# Fitting a helical minibinder to a membrane protein

A glutamate stands out in this site, an acidic side chain on a helical surface made largely of leucines, valines, isoleucines and aromatic rings. The target is an integral membrane protein, possibly just one domain of it, and the binder is an 82-residue miniprotein that lays two helices against it. Every structure and binding effect described here is computed, and none has been measured.

Target sequence: MAEKTTTKNPPNLGFLALQEVAWALGLTAMVINATSRGVDWIWIGLLAGWQVSIIWGFVKLRRAKTA

Starting binder: PSEEERKAEIEILTALKILKVVAIIVIEGLIEEVEEEEPEGPEAAAKKELTIELLTILKILQEISIVIIDELIEVVEAELNN

Predicted complex (target, then binder):
Amino acid sequence: MAEKTTTKNPPNLGFLALQEVAWALGLTAMVINATSRGVDWIWIGLLAGWQVSIIWGFVKLRRAKTA
Amino acid sequence: PSEEERKAEIEILTALKILKVVAIIVIEGLIEEVEEEEPEGPEAAAKKELTIELLTILKILQEISIVIIDELIEVVEAELNN
């Protein structure tokens, strides 16, 4: 019924939204881990790299809508 | 794209913007907690400074994402109002 994301393929908005939610959960996990083991540089790097990938996706979506 | 599809896009983009604003608040809170740490020695002090820099980069990435999302919302809104 809620098939809005599938009807927007090839637009990547649904996929980007899912990735951002998953990213937010990753941030939450990093914060929880940091309270017991301190800030883990690997976690920060992974979240930053993943966010760059998601940003690239948004850039491509913006280009498609403004072309 | 139909008018309903454009409205759905705006709703999704707006929700994502809110999610990223919340992420910024969380990151800023973590930066503040790290800033309050009292490092023991120069090695710990350097690690603290680097940690703050990396968290700041992560925050800036959120801010960049929000700018792009705002531009997308404006594009879709312009299409909807024409």

The binder's first helix runs past target Leu13, that glutamate (Glu20), Leu27 and Val31. Its second runs from target Val39 and Trp41, past Gln51 and Phe58, to Arg62 and Lys65. Each step makes one mutation in the incumbent, the best design so far, and is judged against it. Mutations always refer to the binder.

## The two ends of the site

Step 1 is T51I, and I'd call it a predicted winner for binding the target. Binder Thr51, on the second helix, rests against Val39 in a target loop. Isoleucine keeps that contact and also reaches target Trp41. It retains threonine's branch at the beta carbon while replacing the hydroxyl with hydrocarbon, which plausibly suits these nonpolar neighbours. T51I goes into the incumbent.

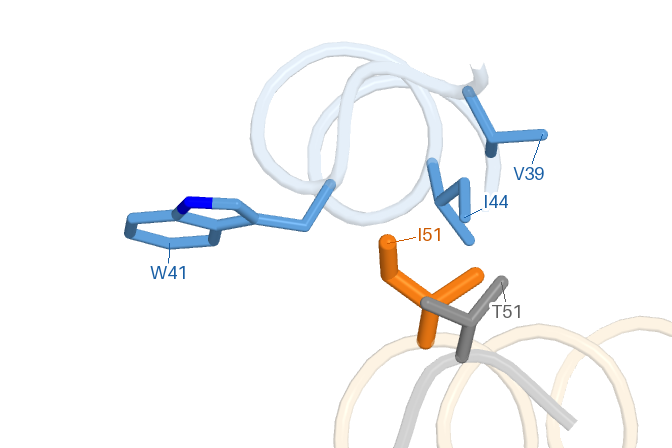
T51I beside target Val39, Trp41 and Ile44, with the old side chain in gray, the new one in orange and the target's residues in blue. Here and below, any dashes link polar atoms that lie close in one sampled model; only those that persist from model to model count as bonds in the text.

Step 2 revisits the position with I51L, and the modelled effect on binding is negative. Leucine touches target Val39 and Trp41 just as isoleucine does, so the contacts don't explain the loss. Since the two are isomers, I suspect that the placement of the branch matters here. Ile51 stays.

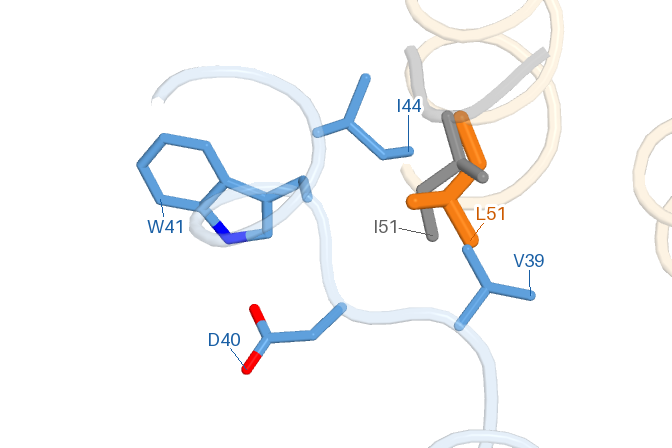
I51L with target Val39, Asp40, Trp41 and Ile44.

Step 3, E79D, makes no real difference to predicted complex formation. Binder Glu79, near the end of the second helix, only grazes target Lys65, and the shorter aspartate has no persistent partner on the target. There is apparently little here to lose. The incumbent keeps Glu79.

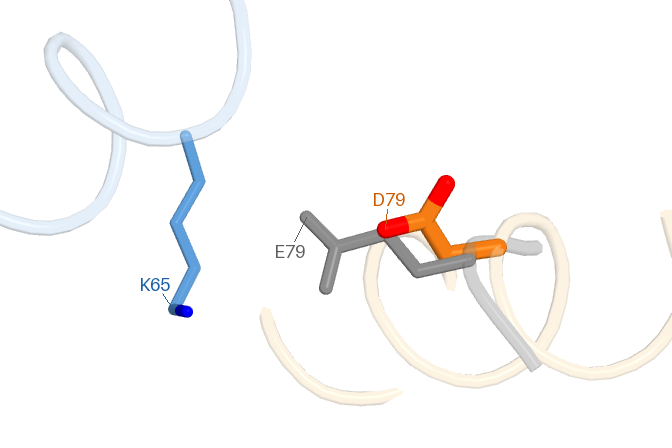
E79D near target Lys65.

## Target Glu20 and the surrounding helical faces

In step 4, variant K20S is predicted to behave as a badly compromised binder. Binder Lys20, on the first helix, lies along target Glu20, forms a salt bridge with it and donates a hydrogen bond to target Gln51. Serine is short and uncharged, and manages only a glancing touch on the glutamate. The likely cost is leaving this polar patch without the partner that served both its residues. Lys20 is retained.

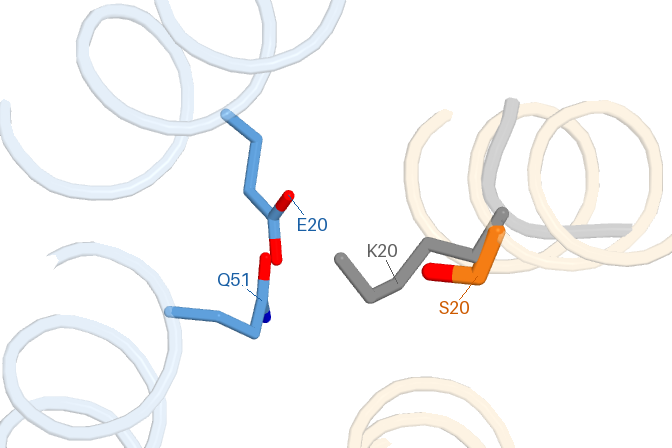
K20S opposite target Glu20 and Gln51.

Step 5 brings L54I, which I'd call a heavy loser for predicted binding. Either side chain at this second-helix position meets target Trp41 and Ile44, and the visible damage lies elsewhere. Binder Ile27 leaves target Leu27, binder Val34 leaves target Val39, and binder Gln62 loses its hydrogen bond to target Gln51. Branching close to the backbone may alter how the helices seat against the target. The mutation is dropped.

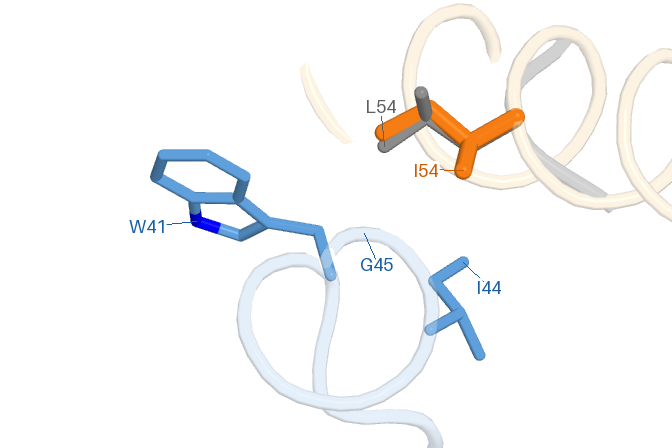
L54I with target Trp41, Ile44 and Gly45.

Step 6 makes the same exchange on the first helix, L13I, and its computed effect on binding is strongly negative. Binder residue 13 still touches the target's own Leu13, but binder Lys20 no longer lies snugly along target Glu20. A small shift of the helix could connect these observations, though the contacts account only partly for so large a loss. The binder keeps its leucine.

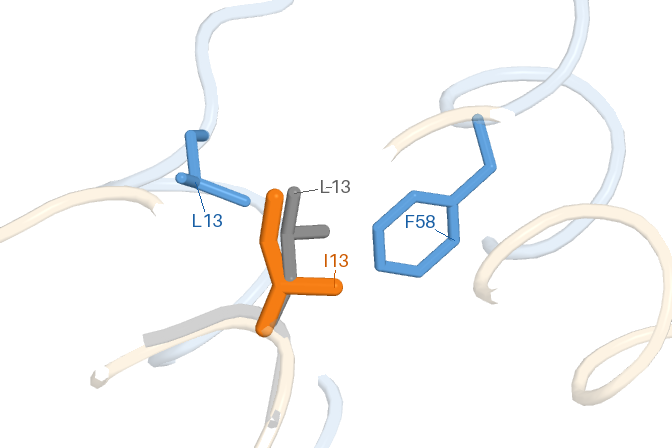
L13I next to target Leu13 and Phe58.

With I27F in step 7, the predicted consequence for the complex is a large loss. Binder Ile27, on the first helix, touches target Leu27, and phenylalanine adds target Trp23. However, binder Leu58 gives up Trp23 while picking up target Ile44, binder Val26 comes off target Leu27, and the hydrogen bond from binder Gln62 to target Gln51 disappears. I read this as a ring crowding a space that is already well filled. Ile27 remains.

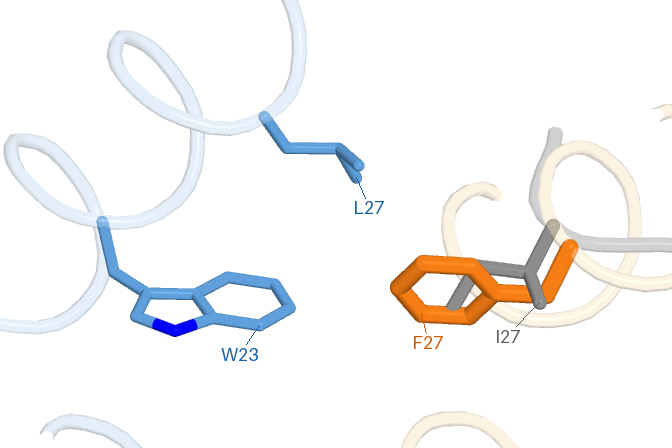
I27F against target Trp23 and Leu27.

## Target Ile55, Phe58 and the polar patch

Step 8 gives variant I68L, modelled as an improved binder. Binder Ile68, on the second helix, contacts target Phe58, while leucine also reaches target Val59 and Arg62. Moving the branch outward seems to spread the side chain over more of the target helix, probably including the hydrocarbon stem of the arginine. I68L joins T51I in the incumbent.

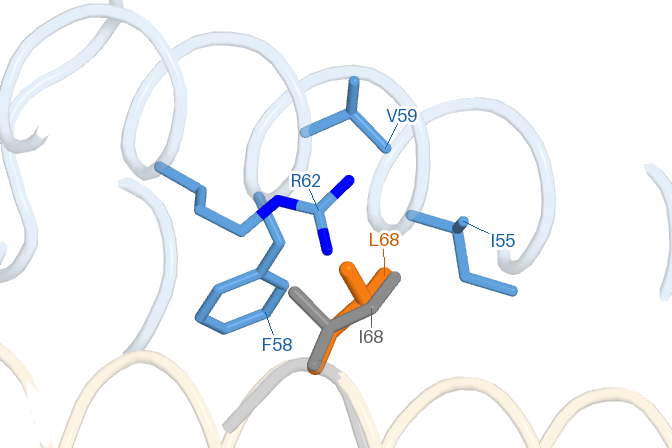
I68L among target Ile55, Phe58, Val59 and Arg62.

Step 9 is I64V, one turn back along that helix, and I'd call it a loser for binding as predicted. Both side chains touch target Ile55, but valine is a carbon shorter and presumably covers it less fully. Farther away, binder Ile51 loses touch with target Trp41, although I can't say how much that contributes. Ile64 is kept.

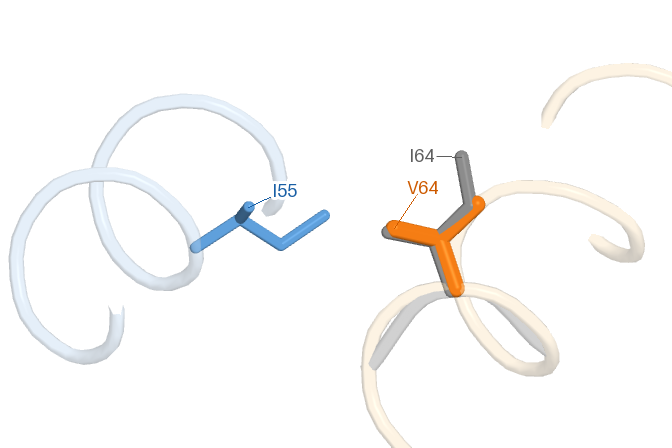
I64V facing target Ile55.

In step 10, the predicted effect of K20R on binding is sharply negative. Arginine preserves the salt bridge to target Glu20 and the hydrogen bond to target Gln51, and even adds contact with target Trp23. Meanwhile binder Ile27 parts from target Leu27, and binder Leu68 from target Arg62. The broad guanidinium group may be hard to accommodate without displacing other side chains. Taken with the serine result, this suggests that the position needs lysine's slender shape as well as its charge, and Lys20 stays.

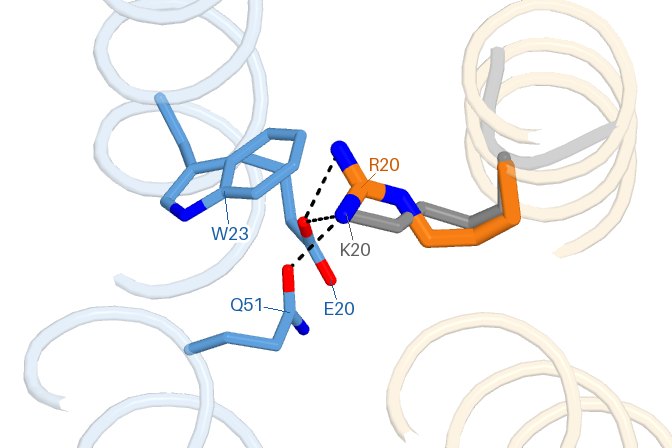
K20R with target Glu20, Trp23 and Gln51.

Step 11, S65M, brings a computed gain in complex formation. Binder Ser65, on the second helix, hydrogen-bonds to target Gln51. Methionine gives up that bond and settles against target Glu20, Ile55 and Phe58, while binder Ile27 slips off target Leu27. A long, flexible side chain probably fills space that serine leaves empty, and Gln51 still has hydrogen-bond partners in binder Lys20 and Gln62. S65M is carried forward with the two earlier mutations.

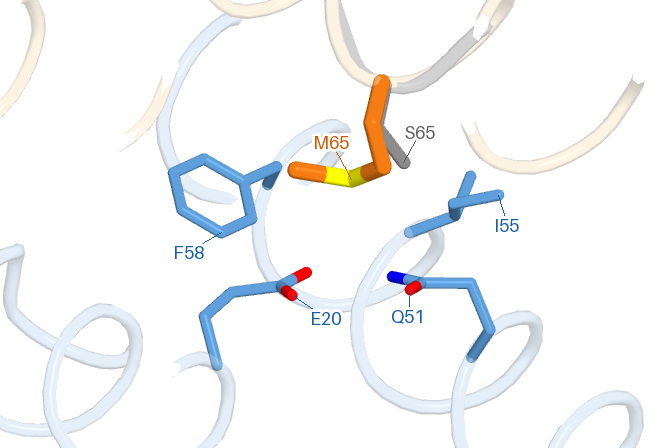
S65M amid target Glu20, Gln51, Ile55 and Phe58.

## The flanks of the interface

Step 12 produces variant V26S, expected to bind about as well as the incumbent. Binder Val26, on the first helix, leans on target Leu27, which serine scarcely reaches. Binder Ile27 regains that leucine, however, and new contacts join binder Leu30 to target Val39 and binder Val75 to target Thr66. These may offset the loss, or the valine may simply matter little. The incumbent is unchanged.

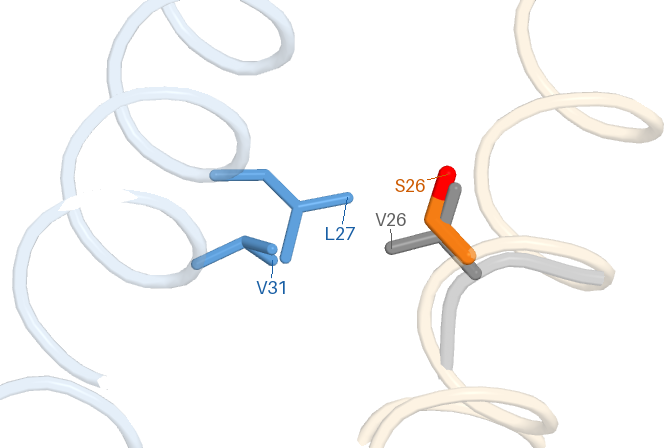
V26S near target Leu27 and Val31.

Step 13 is I51Y, and I'd count it a predicted loser. In this incumbent binder Ile51 touches target Val39. Tyrosine keeps that contact, reaches target Trp41 and hydrogen-bonds to the backbone of Val39. But binder Val34 loses Val39 and binder Leu50 loses Trp41, so the ring seems to gain at its neighbours' expense. Binder Arg6 also moves away from the like charge of target Lys65, evidently without rescuing the design. Isoleucine stays, and since leucine and tyrosine both reach Trp41, that contact alone cannot explain its advantage.

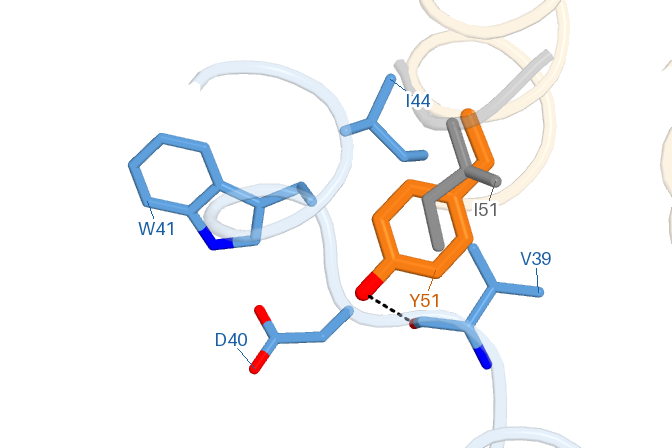
I51Y beside target Val39, Asp40, Trp41 and Ile44.

Step 14 reverses a charge with E71K, and the modelled effect on binding is severely negative. Binder Glu71, on the second helix, forms a salt bridge with target Arg62. Lysine still lies against the arginine, but now offers it a like charge. Binder Leu68 also loses Arg62, and binder Met65 loses target Glu20. Exchanging attraction for repulsion is the natural explanation, and Glu71 is retained.

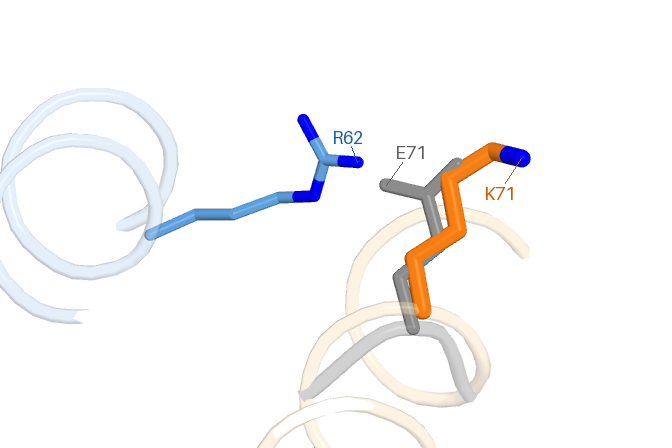
E71K opposite target Arg62.

For L16F in step 15, the prediction is a major setback to complex formation. Binder Leu16, on the first helix, nestles among target Ala17, Glu20 and Phe58. Phenylalanine keeps the first two but trades Phe58 for target Val21, and binder Met65 comes away from Glu20. Leucine spans two target helices here, whereas the rigid ring seems to turn toward just one. The mutation is discarded.

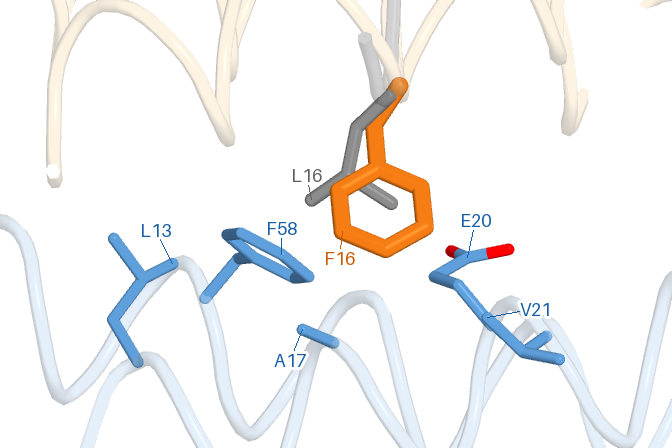
L16F with target Leu13, Ala17, Glu20, Val21 and Phe58.

In step 16, variant L19W comes out as a weaker binder in the model. Binder Leu19, on the first helix, covers the small side chain of target Ala24. Tryptophan finds no lasting hold on the target, and binder Val34 loses target Val39 as well. The indole is probably too large to sit where leucine does. Leu19 stays.

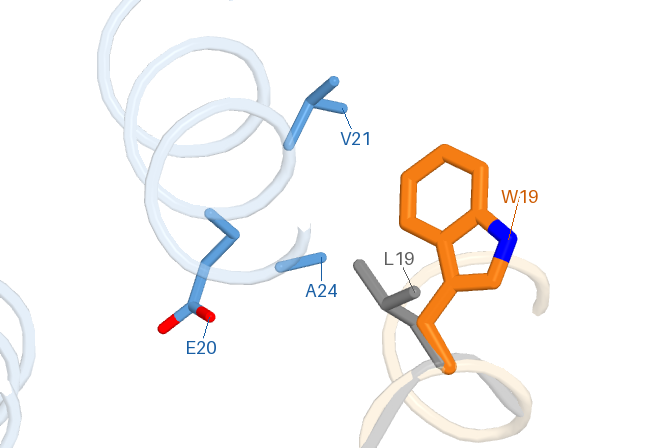
L19W near target Glu20, Val21 and Ala24.

Step 17 is L55V, which I'd call neutral for predicted binding. Leucine and valine at this second-helix position both touch target Ile44. Binder Ile27, Leu30 and Val75 pick up target Leu27, Met30 and Thr66 respectively, while binder Val34 lets go of target Val39. The interface appears to absorb the smaller side chain through minor adjustments. The incumbent keeps Leu55.

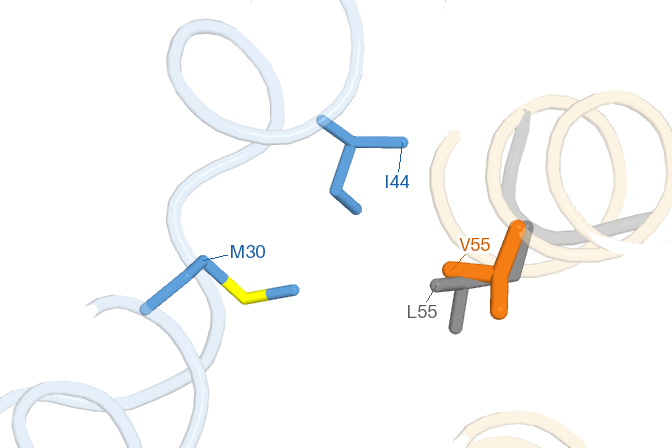
L55V beside target Met30 and Ile44.

## The interface as a whole

The best design is the incumbent from step 11, carrying T51I, S65M and I68L, all on the second helix. It is predicted to bind far better than the starting design, and its interface is modelled with confidence.

Final binder: PSEEERKAEIEILTALKILKVVAIIVIEGLIEEVEEEEPEGPEAAAKKELIIELLTILKILQEIMIVLIDELIEVVEAELNN

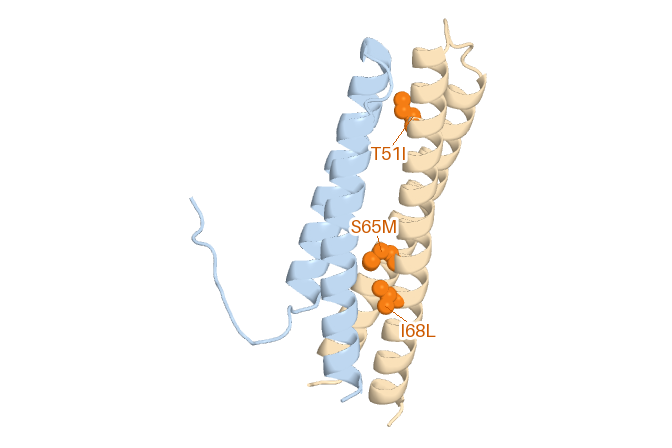
The final complex, with the target in pale blue, the binder in pale orange and the side chains that differ from the start as orange spheres.

The predictions favor a mostly aliphatic binding face with precisely placed charges. Target Glu20 and Gln51 are best served by lysine at binder position 20, and target Arg62 by an acidic partner at 71. Binder Gln62 also hydrogen-bonds to Gln51, and binder Glu9 pairs with target Lys65, though neither is tested by mutation.

Around those charges, shape appears to matter as much as hydrophobicity. On the binder's first helix the models prefer leucine at 13, 16 and 19 and isoleucine at 27. On the second they prefer isoleucine at 51 by the target loop, leucine at 54 against target Trp41 and Ile44, and Ile64, Met65 and Leu68 along the target stretch from Ile55 to Arg62. Binder Leu58 and Leu61 lie in the middle of this face, also untested. Positions 26, 55 and 79 tolerate the smaller residues tried.

The predictions argue against aromatic rings at binder positions 16, 19, 27 and 51, serine or arginine at 20, a shorter side chain at 64 and a positive charge at 71. They also warn against treating leucine and isoleucine as interchangeable, or valuing a new contact that displaces those of its neighbours.